The target is an RNA recognition motif (RRM) protein from a bony vertebrate. The site lies across its β-strands and neighbouring loops, where aromatic rings sit among positively charged side chains.

Target sequence: MNKLYIGNLSENAAPSDLESIFKDAKIPVSGPFLVKTGYAFVDCPDESWALKAIEALSGGPQPGRPSASALRRLP

Starting binder, a nanobody: QVQLVESGGGSVQAGGSLRLSCVASGDTDRILLMGWFRQAPGKEREGVAALFPAIGYPYYADSVKGRFTVSLDNAKNTVYLQMNSLKPEDTALYYCAAPGPGRDIRLRSGNFDYWGQGTQVTVSA

Modelled complex:
């Protein structure tokens, strides 16, 4: 499963914020971010990139950045 | 705030089927996850199944895979639990639940803040 749940987003988070975060971390995505109030979903190209995203982007509170507890692959 | 109301419980012979419903109201656009839990007498409350409404993605506890199906009717803000091939060990009080903000997506009762009243399912041998 290559879909990521991204939690603990600001209610003002936009797809472009997430696009910038993933681009800066050099994590490719295979489709658009689906952004809701406080959370989002995105597809990664494969399981390896999904796991790398979790490792790279989970790391404590930062402005506009998902928390470690909220970035997970869907079961 | 989210309110959840279950219905559809009842008594059935082993091998039978029941369909539970959970109607959500309130701030339903923000519901990340709709979960089903159950608690048998003298046992811990356990996760059964869940669904992510925004993407229609379900997942199940191993004990119910292949027998139970969770589904969503977005127009009615209703999640269903179709229970087939019921066994006496499925006898329990079934709850619908939803997490508050910032919770883990694991199907553990501690991640869920909004609960229905429960609906009883009884499966006789």

Numbering runs sequentially along each chain, without an antibody scheme, and residues belong to the binder unless marked as the target's. Each candidate is compared with the parent, the best design so far. All structures and effects on binding are computed from a model of the interface, not measured.

In CDR2, Y57 rests against target M1, L74 and P75 and hydrogen-bonds to that proline's backbone. D29 in CDR1 grazes target Y39, and G102 in CDR3 grazes target N8. Is binding lower or higher after D29Y+Y57V+G102H?

Prediction: Lower, with no reliable placement on the target. Valine lacks tyrosine's reach and hydroxyl, which may matter, but any of the three substitutions could be responsible.

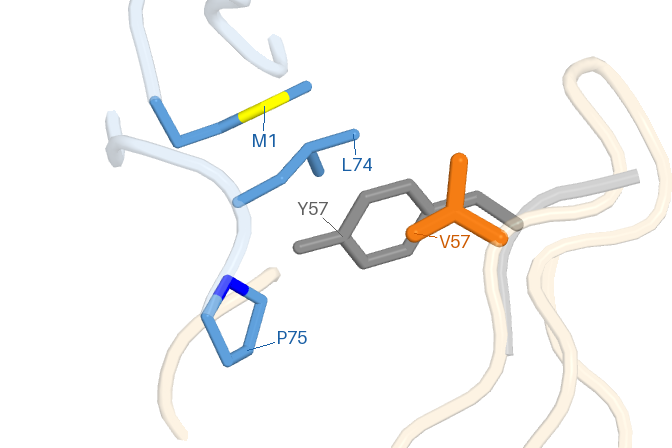
Y57V on the parent's pose, with the old side chain gray, the new one orange, and target M1, L74 and P75 blue. Here and below, any dashes link polar atoms that lie close in one sampled model; the description keeps to bonds found in a majority of the models.

R30 in CDR1 touches target T37, Y59 in CDR2 touches target P75, and D104 in CDR3 forms a salt bridge with target R72. Is binding worse or better with R30P+Y59R+D104E?

Prediction: Worse, and the pose is uncertain. Proline may constrain CDR1, or arginine may suit this basic surface poorly.

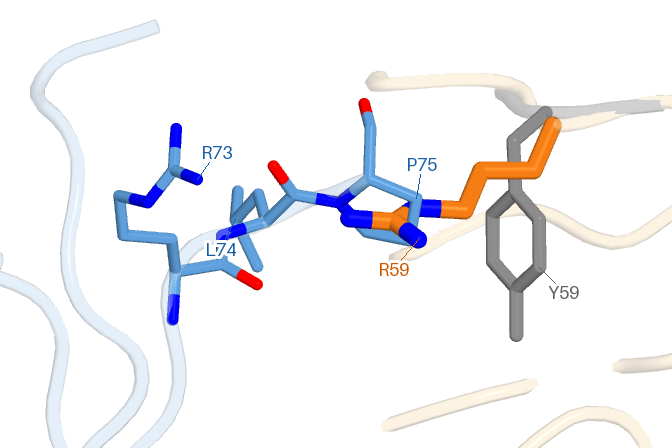
Y59R overlaid on the parent's pose, near target R73, L74 and P75.

F52 in CDR2 lies against target F41 and L74, while R30 meets target T37. Can R30L+F52Y out-bind the parent?

Prediction: No, it falls short, without a clear binding mode. A hydroxyl may be unwelcome among those nonpolar neighbours, though losing the arginine could also be costly.

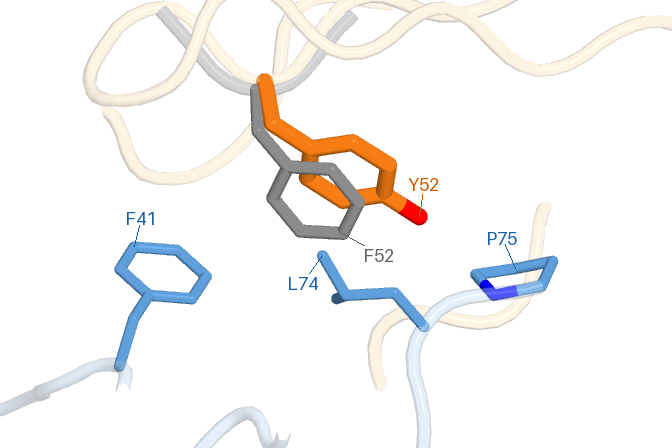
F52Y on the parent's pose, beside target F41, L74 and P75.

I31 in CDR1 makes a backbone hydrogen bond to target Y39, and G102 just reaches target N8. If we swap in I31L+G102L, does the binder hold on any differently?

Prediction: Yes, its hold weakens, and its placement is unclear. Glycine permits tight turns and close approaches, so leucine at 102 may distort or crowd the loop; its effect is not separated from that of I31L.

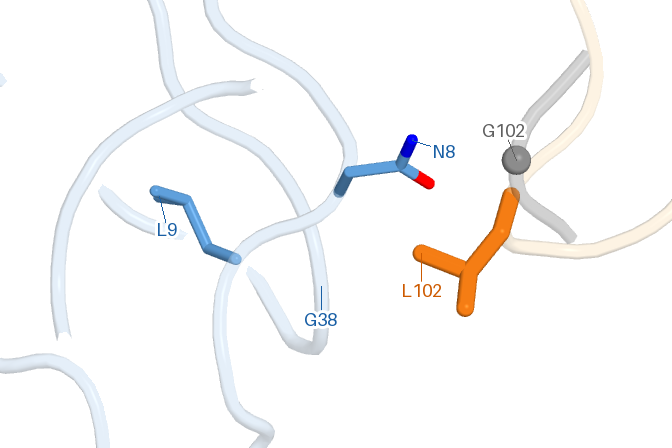
G102L on the parent's pose, with target N8, L9 and G38.

Y57 offers its ring to target M1, L74 and P75, along with a hydrogen bond. Hypothetically, would Y57S alone make binding worse or better?

Prediction: Worse, with no dependable pose. Serine keeps a hydroxyl but is probably too short to reach the target backbone or fill the ring's space.

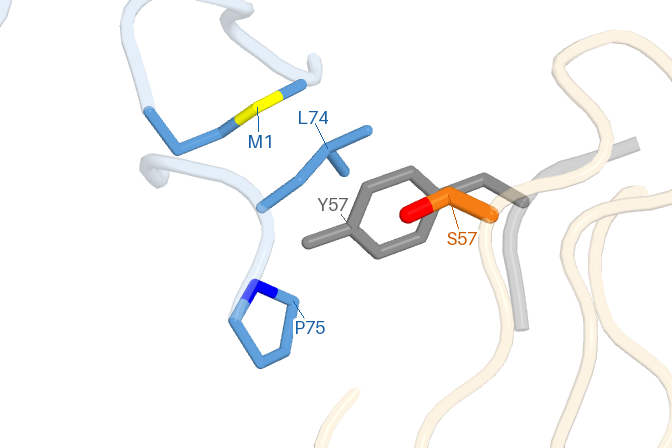
Y57S overlaid on the parent's pose, near target M1, L74 and P75.

Y57M puts a long, flexible, nonpolar side chain where tyrosine meets those same target residues. Is binding lower or higher afterwards?

Prediction: Lower, again without a settled pose. Neither a small hydroxyl-bearing residue nor a greasy chain replaces tyrosine, suggesting that its rigid ring, perhaps together with its hydrogen bond, matters.

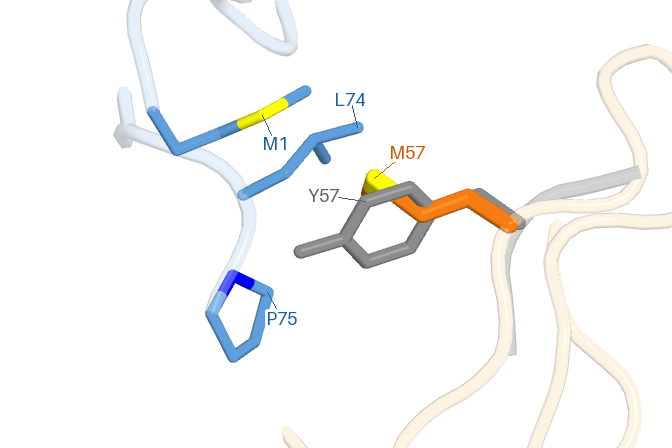
Y57M on the parent's pose, beside target M1, L74 and P75.

L32 in CDR1 nestles against target Y5 and Y39, and I55 in CDR2 against target K3 and F41. Is binding worse or better with L32W+I55W?

Prediction: Worse, and the new contacts are uncertain. Tryptophan can pair well with aromatic rings, but one or both may be too bulky here.

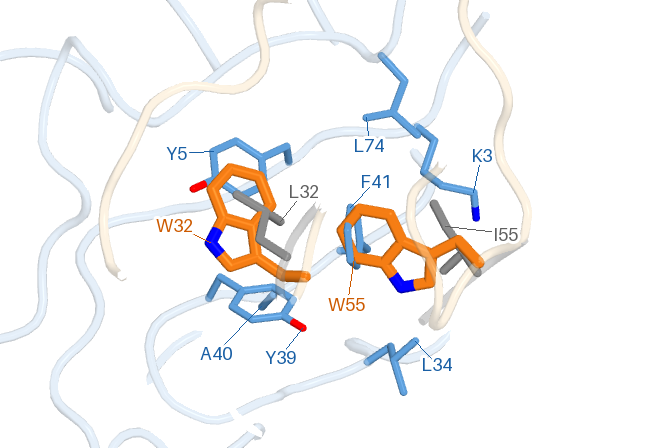
L32W+I55W on the parent's pose, with target K3, Y5, Y39 and F41.

F52 and Y57 both touch target L74, reaching target F41 and P75 respectively, while G102 skims target N8. Can F52V+Y57L+G102N out-bind the parent?

Prediction: No, it binds less well and has no reliable pose. Removing two rings plausibly thins the hydrophobic contact, consistent with the other substitutions at 57.

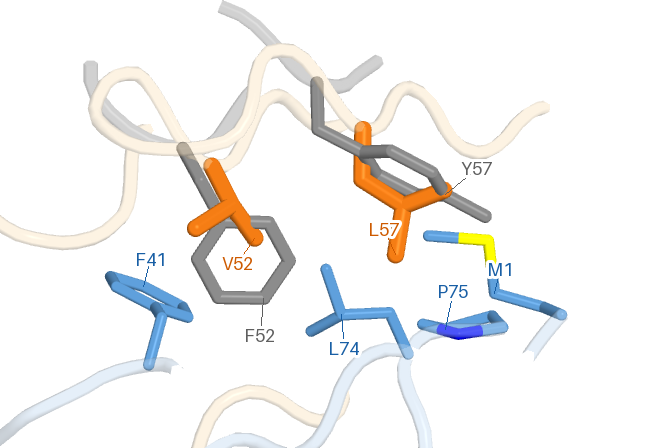
F52V+Y57L on the parent's pose, near target M1, F41, L74 and P75.

L32 contacts target Y5 and Y39, while R103 in CDR3 only brushes target Y5. If we swap in L32Q+R103P, does the binder hold on any differently?

Prediction: Yes, it holds on better, and this candidate becomes the parent. Q32 keeps both contacts and hydrogen-bonds to target Y5, while P103 settles against target A70. D29 gains a backbone hydrogen bond to target Y39, and D104 loses its salt bridge. Proline may stiffen CDR3 while removing a positive charge near a basic surface, but neither substitution can be credited alone.

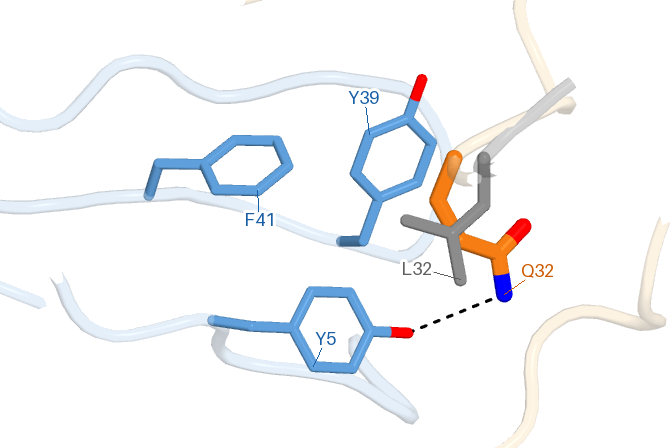
L32Q with target Y5, Y39 and F41.

A54 in CDR2 touches target K36, and I105 in CDR3 lies against target Y5 and R72. Hypothetically, would A54D+I105F make binding worse or better?

Prediction: Far worse. An acid near lysine and a ring near tyrosine look chemically reasonable, and without a trustworthy pose the contacts do not explain the loss.

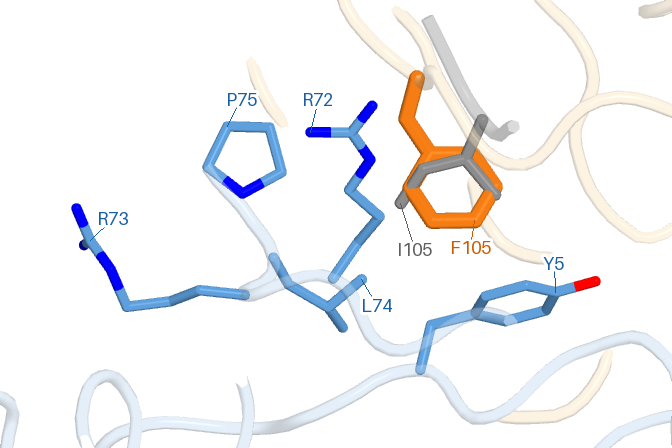
I105F with target Y5, R72, R73, L74 and P75.

In this parent, D29 bonds through its backbone to target Y39, R30 touches target T37 and pairs with target E11, and Q32 hydrogen-bonds to target Y5. Is binding lower or higher after D29V+R30I+Q32W?

Prediction: Much lower, with the placement unresolved. Losing polar side chains may undo the CDR1 contacts, and tryptophan may again crowd position 32.

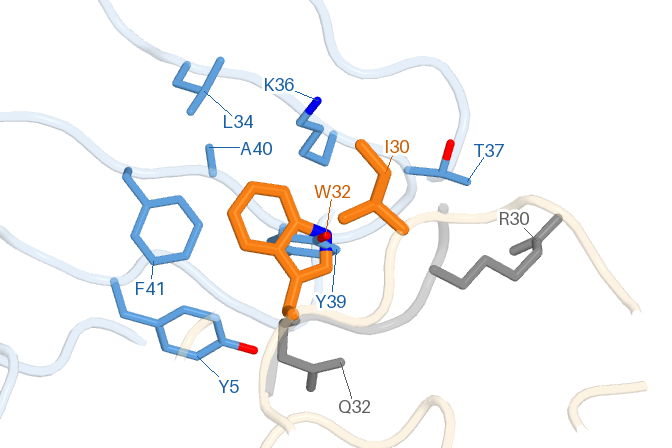
R30I+Q32W on the parent's pose, with target Y5, T37, Y39 and F41.

F52 meets target F41 and L74, A54 meets target K36, and I105 meets target Y5 and R72. Is binding worse or better with F52I+A54H+I105L?

Prediction: Much worse, with no clear pose. Removing a ring, enlarging a small residue and shifting a branch could each disturb the fit.

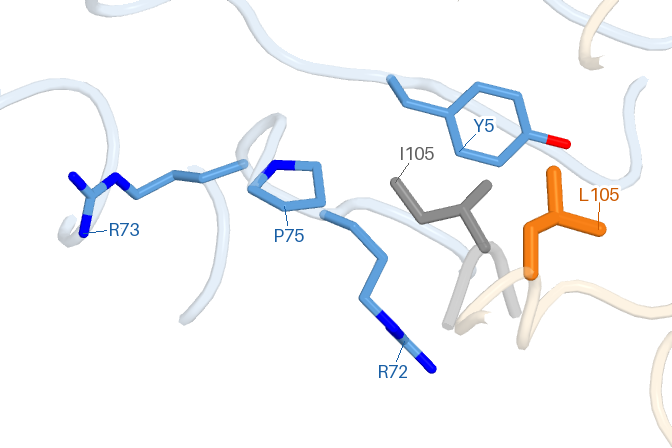
I105L on the parent's pose, beside target Y5, R72, R73 and P75.

I55 leans on target K3 and F41, Y59 on target P75, and I105 on target Y5 and R72. Can I55V+Y59A+I105V out-bind the parent?

Prediction: No, it falls far short and cannot be placed reliably. All three side chains shrink, probably giving up too much contact surface.

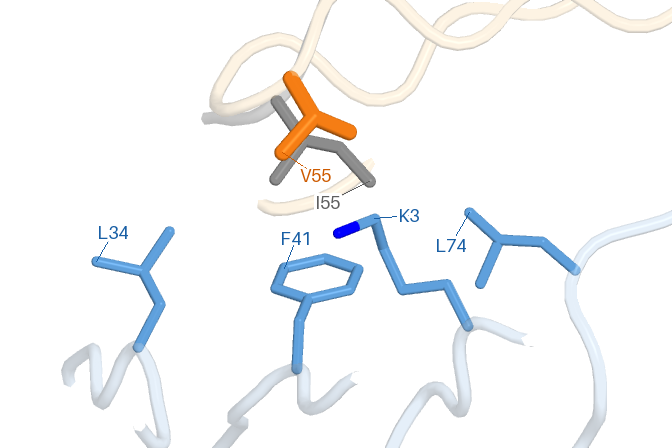
I55V on the parent's pose, near target K3, L34, F41 and L74.

Q32 contacts target Y5 and Y39, A54 touches target K36, and P99 in CDR3 has no lasting contact. If we swap in Q32L+A54D+P99K, does the binder hold on any differently?

Prediction: Yes, it holds on better, and all three substitutions carry forward. D54 forms a salt bridge with target K36 and a hydrogen bond to target Y39. L32 touches both target tyrosines without glutamine's hydrogen bond, and K99 makes no consistent contact. P101 now meets target Y39, while D29 loses its hydrogen bond and R30 lets go of target E11 and T37. The new charge pair is a plausible contributor, though this candidate does not isolate it.

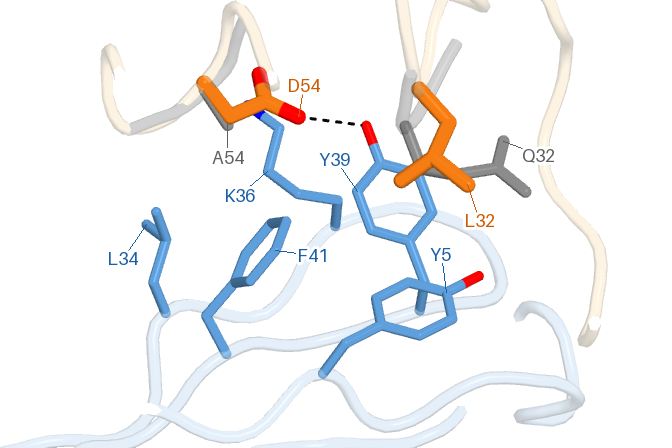
Q32L+A54D with target Y5, L34, K36, Y39 and F41.

I105 still lies against target Y5 and R72. Hypothetically, would I105F alone make this parent worse or better at binding?

Prediction: Better, and it becomes the parent. F105 keeps both contacts and extends to target L74 and P75, so the broader ring probably fills this surface more fully. F52 also reaches target P75, P103 gains contact with target A70, and D54 shifts its packing from target Y39 to target F41. The D54 and F105 pairing fares badly alongside Q32 and P99, so its value apparently depends on one or both of those positions.

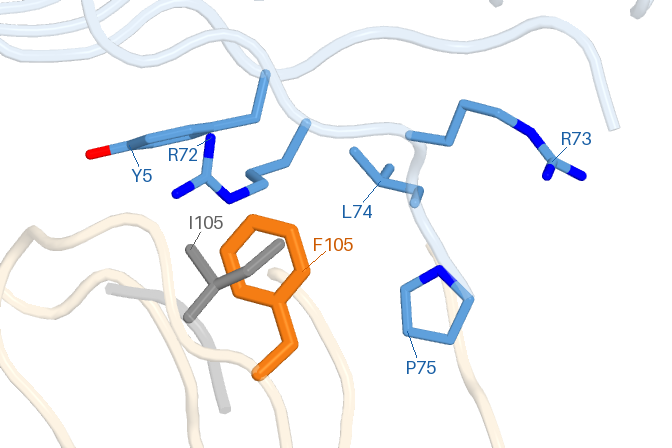
I105F beside target Y5, R72, R73, L74 and P75.

P103 rests on target A70 and R72, and F105 spans target Y5, R72, L74 and P75. Is binding lower or higher after P103G+F105D?

Prediction: Far lower. D105 gains a salt bridge and G103 a backbone hydrogen bond, both with target R72, but the packing at both positions disappears, as does the backbone hydrogen bond from G102 to target Y5. The new polar contacts apparently cannot repay the loss of buried surface and loop rigidity.

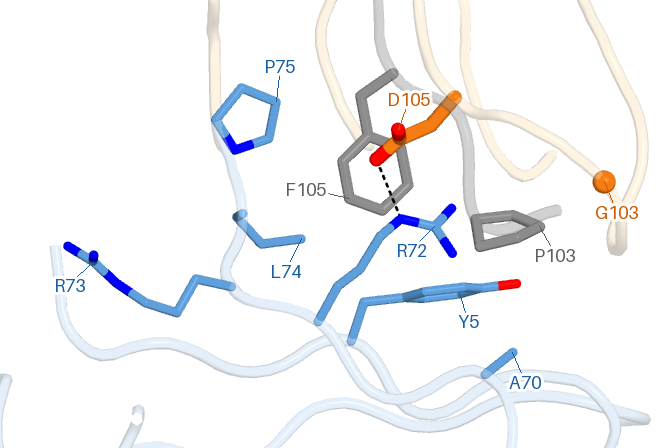
P103G+F105D with target Y5, A70, R72, L74 and P75.

D54 pairs with target K36, hydrogen-bonds to target Y39 and touches target F41. Is binding worse or better with D54A?

Prediction: Worse. Alanine retains only simple contact with target K36. This single substitution shows that aspartate helps in this parent, most likely through its salt bridge and hydrogen bond.

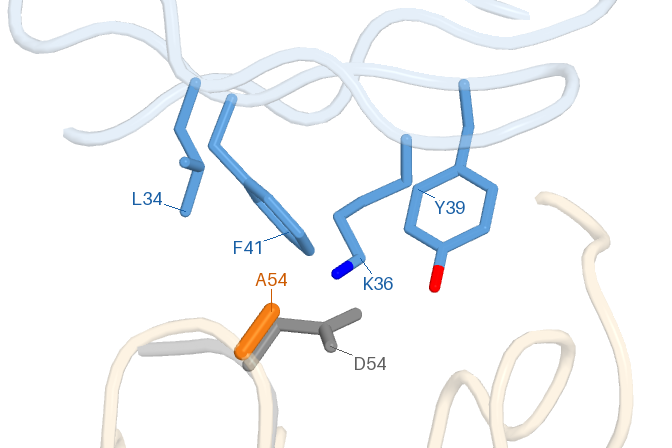
D54A with target L34, K36, Y39 and F41.

I55 sits against target F41. Can I55V, shorter by one carbon, out-bind the parent?

Prediction: No, it ties, and the parent stays. V55 touches target K3 and F41, suggesting that either branched side chain covers this spot adequately.

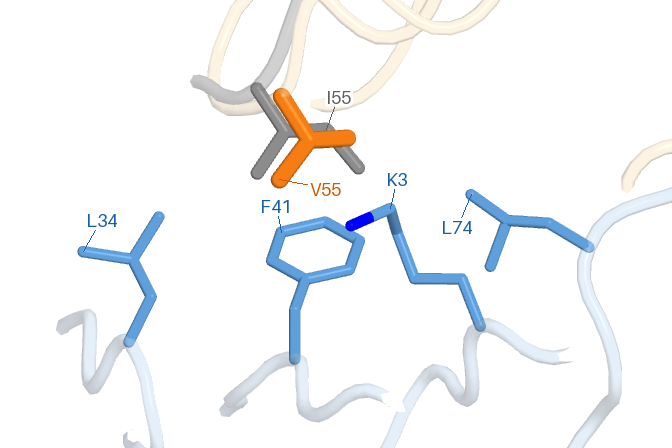
I55V with target K3, L34, F41 and L74.

The best design carries A54D+P99K+R103P+I105F, with leucine restored at 32. It is predicted to bind far better than the starting nanobody, through a confidently modelled interface.

Final sequence: QVQLVESGGGSVQAGGSLRLSCVASGDTDRILLMGWFRQAPGKEREGVAALFPDIGYPYYADSVKGRFTVSLDNAKNTVYLQMNSLKPEDTALYYCAAKGPGPDFRLRSGNFDYWGQGTQVTVSA

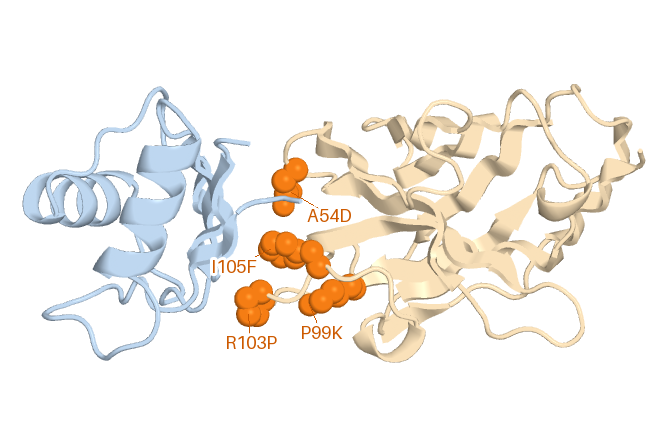
The whole final complex, with the target pale blue, the binder pale orange, and side chains that differ from the start as orange spheres.

The predictions favor aromatic cover over target L74 and P75, supplied by F52, Y57 and F105, with Y59 alongside. The evidence is most direct for tyrosine at 57 and phenylalanine at 105. They also favor aspartate at 54, facing target K36 and Y39, although the benefits at 54 and 105 appear only with L32 and K99 present.

Around these anchors, the favored design has leucine at 32 against target Y5 and Y39, and isoleucine or valine at 55 against target F41. The compact stretch of P101, G102 and P103 brings CDR3 close enough for a backbone hydrogen bond to target Y5.

The predictions disfavor serine or methionine at 57 and, on the weaker evidence of combined substitutions, tryptophan at 32 or 55, replacing F52, and adding a side chain at 102. Although the site is basic, they favor an acid where it adds to existing packing, as at 54, and count against trading the proline and ring at 103 and 105 for polar contacts with target R72.